# Designing a minibinder against a VOC family protein

An arginine, long and positively charged, projects from a strand of the target, a VOC family protein from Bacteroidota. The starting design, a 92-residue minibinder, meets this region with its fourth strand and second helix.

Target sequence: MQTNSNKNNTTRFAPMLYLKNVADGIEFYKEAFNAKEIRRFSNDDGSVHVAEMTIENAMFHIHEEGSTTSKLSPATLGGTTTVLGIFVEDPDALMSKAIAAGATEISPMQDFDYGYRQGDIKDPFGHNWTFQKSI

Starting binder: NSEDEQRIKIIAIGDEVVEEEFDTFEEALEAAVEIIQESDAEEIEFNVYHTKGGKTMKFIFYVPMSEVDPDDEDEVRAVVEDNFAFFQAYLQ

Modelled complex:
């Protein structure tokens, strides 16, 4: 019998973003990115330890800071080494929503010779995002 | 029941609110499966509380009913098992 479970047979990336405040992250990404909260795990004191979010079908996690440097947020580290690229149908609209929700524009939305329309923002937690589509 | 035995509570919010308590994840899993199978809601919010050793951890997950066939018990069980595995991984 052939199974057709794309979830089980397809490699996926699920980045883990460290934030100073995960609850604030959930509210920002819902408003800014049309993200959906799939699940969250809360500590005994009620603070949110980790949440799984999706933008359409693209999954990512947001996690409270830990004690080691690999588990610190960009705000604590003073930067980040990654940019998260999101391919969406309407990157202009999504980028505008993100800025209205509190993100900082880093590069304006524009067409590039290599075949993409792209714009860059930094979110309020210091993570870098590129909104893009093929053209 | 020992002092270190776990207790699990589910509050499921859909068209109705269902609240139940259990001694094991296995019992909680069976209840969650039944709740999904019997639901007419568009989405169910599961609030799951795990108490052990005086600490209570809270897990919330959402089941969009457009993404699961409530009449397919194997599919419903797989959804619940995946979410419970996530929760149990973080309890450790």
């Amino acid at each position: 019998m052939q199974t057709n479970s794309n979830k089980n047979n397809t490699t996926r990336f699920a980045p883990m973003l460290y934030l100073k405040n995960v609850a604030d992250g959930i509210e920002f990404y819902k408003e800014a990115f049309n993200a959906k909260e799939i699940r969250r795990f809360s500590n005994d004191d009620g603070s949110v330890h980790v949440a799984e979010m999706t933008i359409e079908n693209a999954m990512f996690h947001i996690h409270e800071e830990g004690s080691t440097t690999s588990k610190l947020s960009p705000a604590t580290l003073g930067g980040t080494t990654t940019v998260l690229g999101i391919f969406v149908e309407d990157p202009d609209a999504l980028m505008s929503k993100a800025i209205a929700a509190g993100a900082t524009e880093i590069s304006p939305m524009q067409d590039f010779d290599y075949g993409y329309r792209q714009g860059d923002i930094k979110d309020p937690f210091g993570h870098n995002w590129t909104f893009q589509k093929s053209i | 029941n020992s002092e270190d035995e776990q207790r699990i509570k589910i509050i499921a919010i859909g068209d109705e609110v269902v609240e139940e308590e259990f001694d094991t994840f296995e019992e909680a899993l069976e209840a969650a499966v039944e709740i999904i199978q019997e639901s007419d809601a568009e989405e169910i919010e599961f609030n799951v509380y795990h108490t052990k050793g005086g600490k209570t951890m809270k897990f919330i997950f959402y089941v969009p009913m457009s993404e699961v066939d409530p009449d397919d018990e194997d599919e419903v069980r797989a959804v619940v098992e995946d979410n419970f595995a996530f929760f149990q991984a973080y309890l450790q």

Every structure and binding effect described here is a computed prediction, and none has been measured.

The binder's strand makes backbone hydrogen bonds to target Ile38, Arg40, Ser42 and Asp44, while its helix covers target Arg39, Phe41, His49 and Val50. Each variant applies one or two swaps to the running best binder, and these carry forward only if the variant scores above it.

## The paired strand and the helix beside it

What happens when p.Lys55Trp replaces a lysine lying against target Asp44, and p.Asp82Gly replaces an aspartate salt-bridged to target Arg39?

Prediction: The variant scores far below the starting design, and its position on the target is uncertain. Glycine cannot form the salt bridge and may loosen the helix, but the bulky tryptophan could also be responsible.

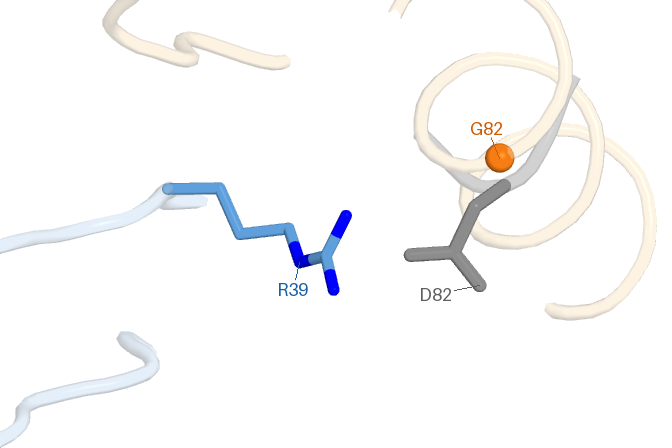
The binder swap p.Asp82Gly is shown near target Arg39, with the old side chain gray, the new residue orange and the target blue. In every panel, a dashed line is a polar contact in that particular model; the description keeps to bonds found in a majority of the models.

Binder Ile60 touches target Arg40, and binder Tyr62 touches target Glu37 and Ile38, each also pairing through its backbone. How do p.Ile60Val and p.Tyr62Glu fare?

Prediction: Together they are predicted to weaken binding greatly, and no reliable complex emerges. Both swaps shrink side chains along the paired strand, and the new glutamate may repel target Glu37.

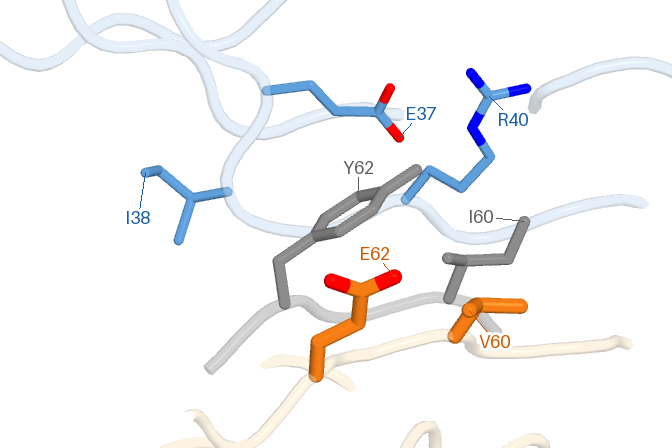
The swaps p.Ile60Val and p.Tyr62Glu appear with target Glu37, Ile38 and Arg40.

What of p.Phe59Met, where the strand's ring rests on target Arg39 and Arg40, together with p.Phe87Tyr, where the helix meets target Phe41?

Prediction: This pair scores below the running best. Binder Met59 only grazes target Arg40 and Phe41. Binder Tyr87 stays against Phe41, but binder Leu91 loses it, while binder Tyr90 reaches target His63. A disturbed fit around Phe41 is a plausible cost.

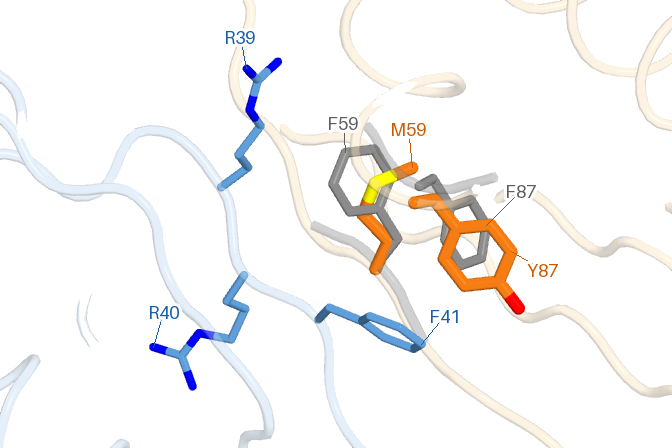
Target Arg39, Arg40 and Phe41 accompany p.Phe59Met and p.Phe87Tyr.

Binder Tyr90 sits in the helix against target Phe41, His49 and Val50. What if p.Tyr90His is combined with p.Phe59Tyr, beside the target arginines?

Prediction: Modelled binding weakens sharply, leaving no dependable arrangement to inspect. Both rings become more polar, which may make them costlier to bury.

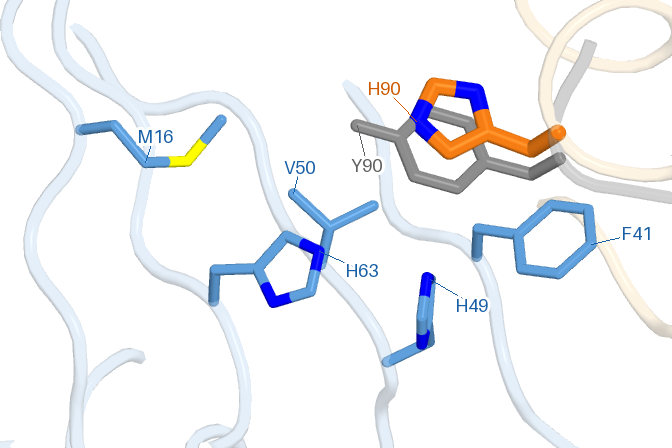
The swap p.Tyr90His is drawn with target Met16, Phe41, His49, Val50 and His63.

What does p.Leu91Val do alone, at a helix position touching target Phe41?

Prediction: It scores far below the running best. Valine still touches Phe41, so the contacts do not explain the drop. Its shorter reach or poorer fit to helical geometry might.

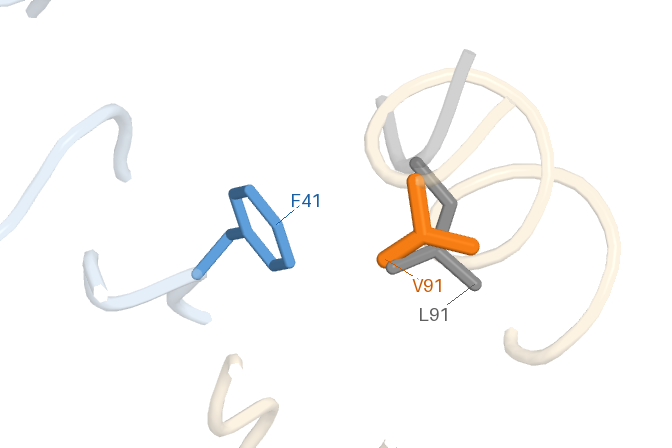
The swap p.Leu91Val is shown beside target Phe41.

Binder Lys58 pairs its backbone with target Ser42. How does p.Lys58Val fare with p.Tyr90Phe, which alters the ring against target Phe41, His49 and Val50?

Prediction: A large weakening of binding is predicted, and the binder cannot be placed with confidence. Losing either the lysine's charge or the tyrosine's hydroxyl could matter. The starting design remains the running best.

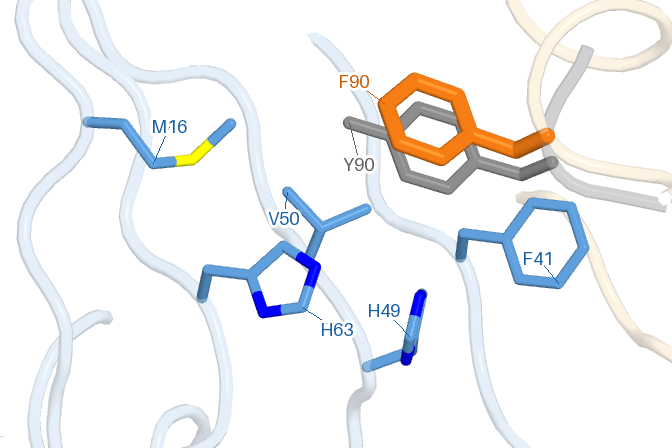
Target Met16, Phe41, His49, Val50 and His63 are drawn around p.Tyr90Phe.

## Around target Arg39

Binder Phe86 reaches from the helix to target Arg39 and Val50. What follows from p.Phe86Trp?

Prediction: The swap is predicted to strengthen binding, and this variant becomes the running best. Tryptophan keeps those contacts and adds target Arg40 and Phe41. Its broader ring probably covers more of the patch, where an aromatic face suits both arginine and nonpolar neighbours.

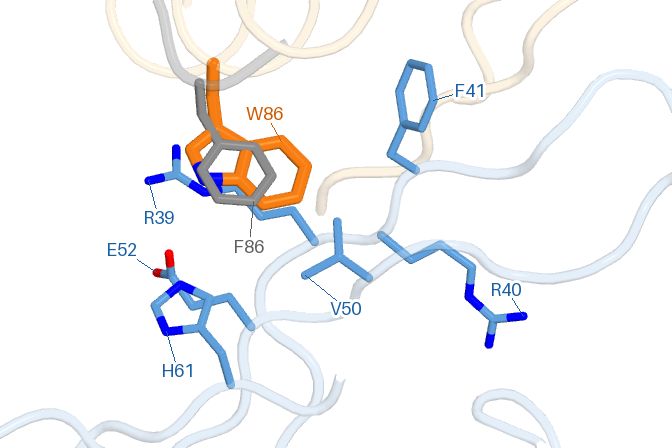
The swap p.Phe86Trp appears with target Arg39, Arg40, Phe41, Val50, Glu52 and His61.

With Trp86 in place, binder Phe59 leans on target Arg39. What does p.Phe59Tyr do by itself?

Prediction: The variant scores far below the running best. Tyrosine touches target Arg39, Arg40 and Phe41, while binder Trp86 loses Arg40. The added hydroxyl may crowd the tryptophan or be awkward to bury, so touching more residues need not mean fitting better.

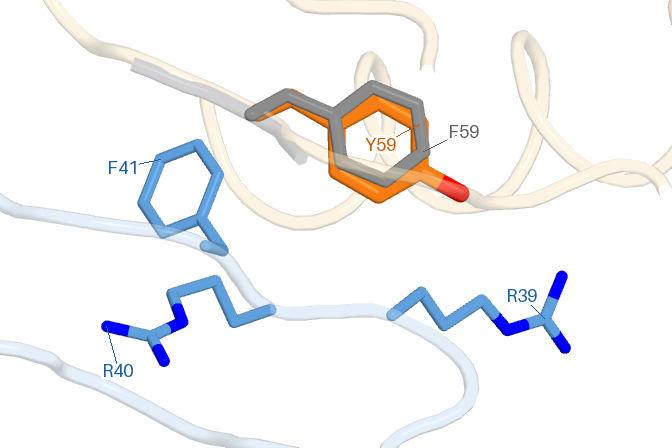
The swap p.Phe59Tyr is shown with target Arg39, Arg40 and Phe41.

Binder Lys55 lies against target Asp44, and binder Asn83 hydrogen-bonds from the helix to target Arg39. What comes of p.Lys55Ile with p.Asn83Glu?

Prediction: Binding is expected to weaken greatly, with no trustworthy placement of the binder. Glutamate could in principle pair with arginine, but its length may not suit this spot, or losing the lysine may outweigh any gain.

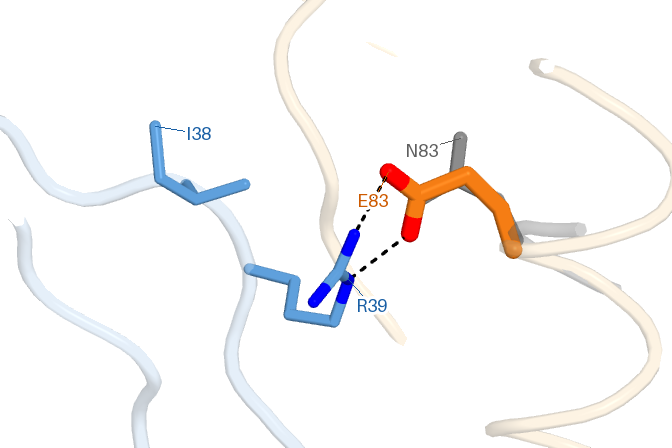
Target Ile38 and Arg39 are drawn beside p.Asn83Glu.

On the binder strand, Phe59 contacts target Arg39, and Phe61 just brushes target Ile38 and Arg39. How do p.Phe59Ser and p.Phe61His compare?

Prediction: They score far below the running best. Binder Ser59 touches target Phe41 and binder His61 settles against target Ile38 and Arg39, but binder Asn83 loses its hydrogen bond. The polar replacements may remove nonpolar support around Arg39.

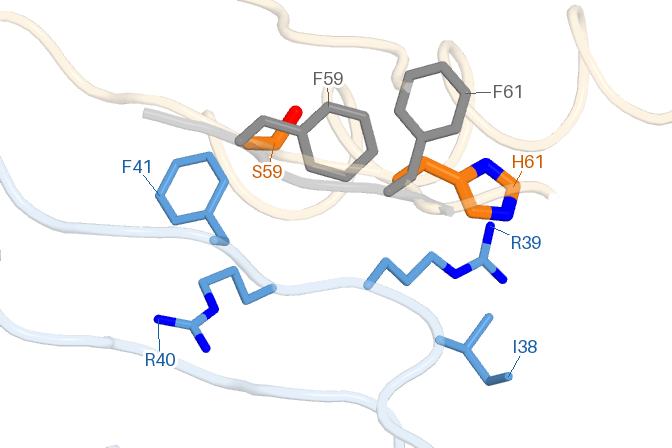
The binder swaps p.Phe59Ser and p.Phe61His appear with target Ile38, Arg39, Arg40 and Phe41.

What if p.Ser66Asp, in a loop with no lasting target contact, accompanies p.Trp86Phe, which replaces the ring spanning target Arg39, Arg40, Phe41 and Val50?

Prediction: The result scores below the running best. Binder Phe86 reaches only Arg39 and Val50, although binder Phe59 picks up Arg40 and Phe41. This fits the earlier preference for tryptophan, though the loop swap may contribute.

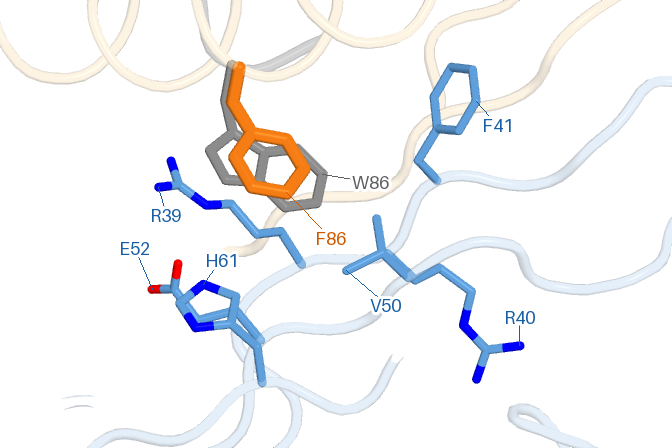
The swap p.Trp86Phe is drawn with target Arg39, Arg40, Phe41, Val50, Glu52 and His61.

How does p.Asn83Arg fare, replacing the asparagine that hydrogen-bonds to target Arg39?

Prediction: It is predicted to weaken binding severely, and the model settles on no convincing complex. A long, positive side chain probably repels or crowds the target's arginine.

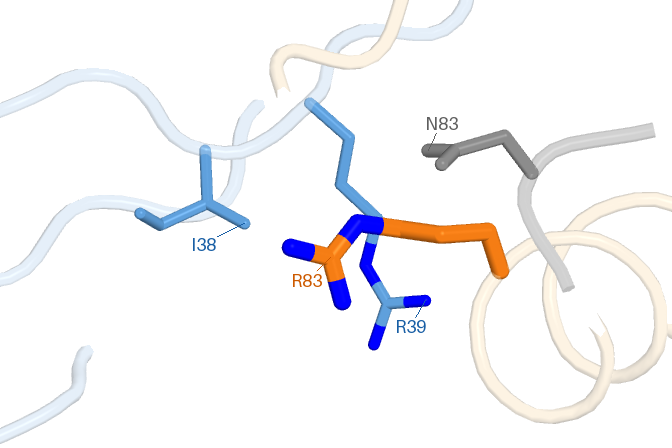
The swap p.Asn83Arg is shown near target Ile38 and Arg39.

## The helix face across target Arg39, Phe41 and Val50

Binder Trp86 covers target Arg39 through Phe41 and Val50, while binder Tyr90 meets target Phe41, His49 and Val50. What do p.Trp86Met and p.Tyr90Phe bring?

Prediction: Computed binding weakens. Phenylalanine retains the tyrosine's contacts, whereas methionine keeps only Arg39. Lost coverage at position 86 is the likelier cause, though the swaps are not separated here.

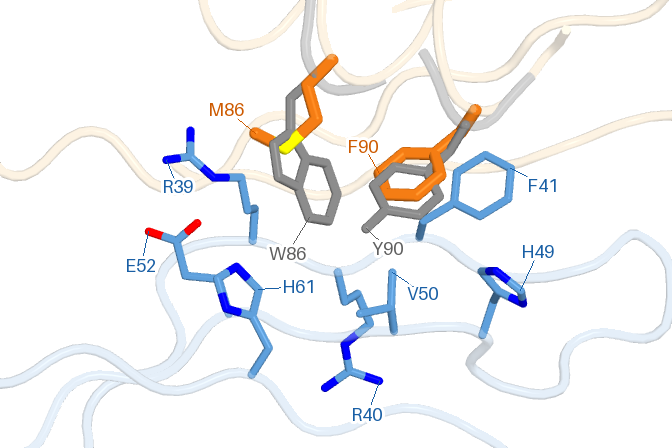
The swaps p.Trp86Met and p.Tyr90Phe appear with target residues including Arg39, Phe41, His49 and Val50.

What about p.Asn83His, at the hydrogen bond to target Arg39, paired with p.Tyr90Leu, against target Phe41, His49 and Val50?

Prediction: This variant scores above the running best, and both swaps carry forward. Histidine preserves the hydrogen bond, and leucine keeps Phe41 and Val50 while giving up His49. Neutral histidine can accept a hydrogen bond as asparagine does, and leucine suits both a helix and a nonpolar patch, so either could supply the gain.

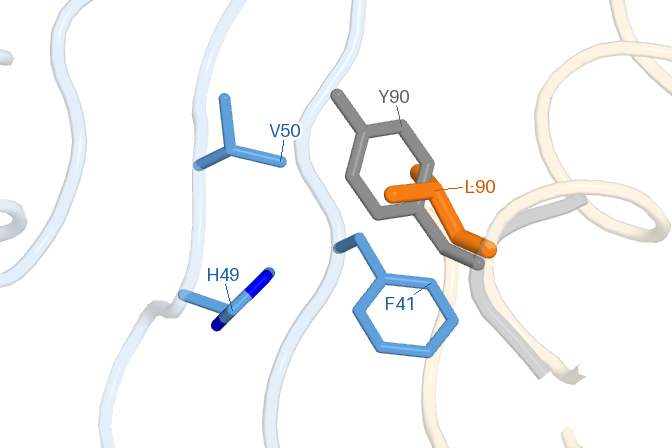
Target Phe41, His49 and Val50 are shown with p.Tyr90Leu.

## Side chains along the binder strand

Binder Phe59 rests against target Arg39, while binder Ala78, in the helix, has no persistent target contact. What is the effect of p.Phe59Leu with p.Ala78Glu?

Prediction: The pair is predicted to strengthen binding and joins the running best. Leucine only skims target Arg39 and Arg40, and glutamate finds no stable partner, so the contacts leave the gain unexplained. Leucine might ease crowding, or glutamate might attract the arginines from a distance.

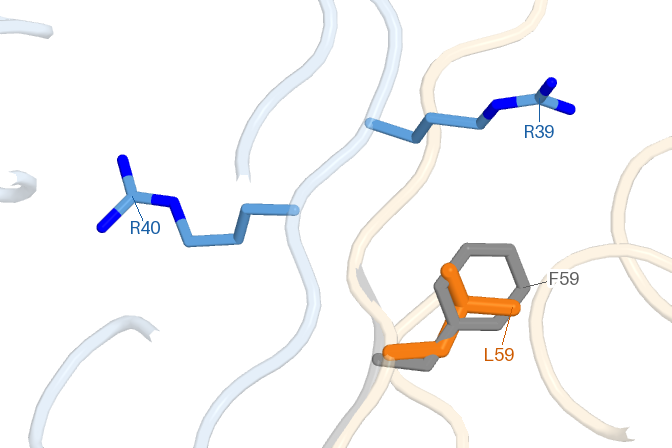
The swap p.Phe59Leu is drawn beside target Arg39 and Arg40.

Binder Met57 lies along target Phe41, Asn43 and Asp44. What does p.Met57Lys do?

Prediction: It scores about level with the running best, so methionine stays. Lysine touches the same residues, perhaps because its long carbon chain can stand in for methionine.

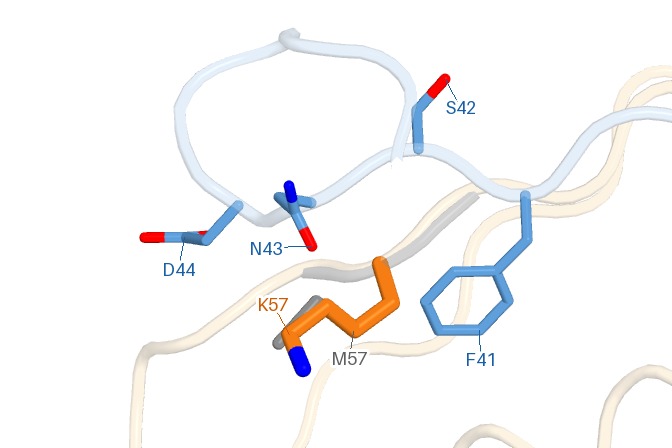
The swap p.Met57Lys appears with target Phe41, Ser42, Asn43 and Asp44.

Binder Leu59 grazes target Arg39 and Arg40, while binder Tyr62 touches target Glu37 and pairs its backbone with target Ile38. How do p.Leu59Glu and p.Tyr62Met fare?

Prediction: The variant scores below the running best. Glutamate makes only glancing contact with the arginines, and methionine keeps the backbone bond but loses Glu37. That loss, or a charge left without a partner, could account for the decline.

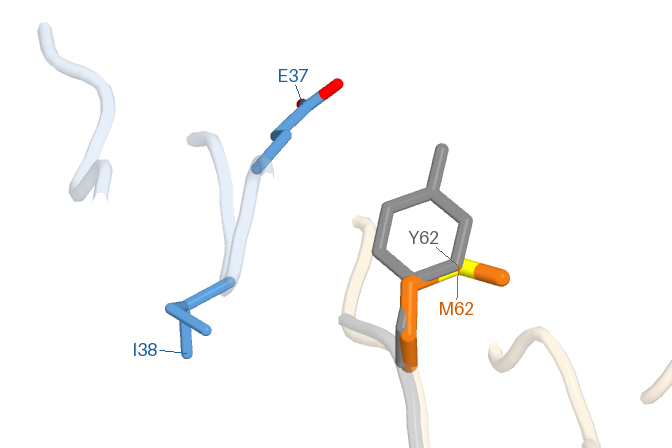
Target Glu37 and Ile38 are drawn with p.Tyr62Met.

## The whole interface

The best design overall carries p.Phe59Leu, p.Ala78Glu, p.Asn83His, p.Phe86Trp and p.Tyr90Leu. It scores far above the start, and its interface is predicted with confidence.

Final binder: NSEDEQRIKIIAIGDEVVEEEFDTFEEALEAAVEIIQESDAEEIEFNVYHTKGGKTMKLIFYVPMSEVDPDDEDEVREVVEDHFAWFQALLQ

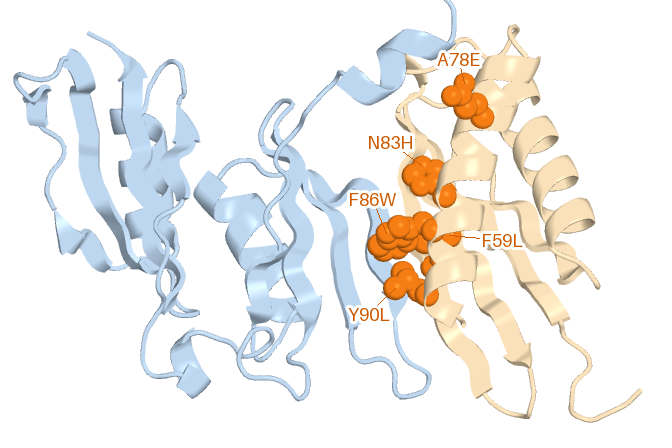
The final complex has the target in pale blue and the binder in pale orange, with side chains that differ from the start as orange spheres.

The predictions favor a binder strand whose backbone, at positions 56, 58, 60 and 62, bonds along the target from Asp44 to Ile38. Binder Lys55, Lys58, Ile60, Phe61 and Tyr62 are prudent to keep, although each is changed only alongside another swap. Position 57 accepts methionine or lysine. Position 59 does best with nonpolar leucine or phenylalanine, the leucine appearing together with binder Glu78.

On the helix, they favor surrounding target Arg39 with an acid at 82, a hydrogen-bond acceptor such as histidine or asparagine at 83, and tryptophan at 86, the only gain traced to a single swap. Against target Phe41, they favor nonpolar binder Phe87, Leu90 and Leu91.

The clearest things to avoid in the binder are arginine at 83, tyrosine at 59 and valine at 91, each of which alone is predicted to weaken binding greatly.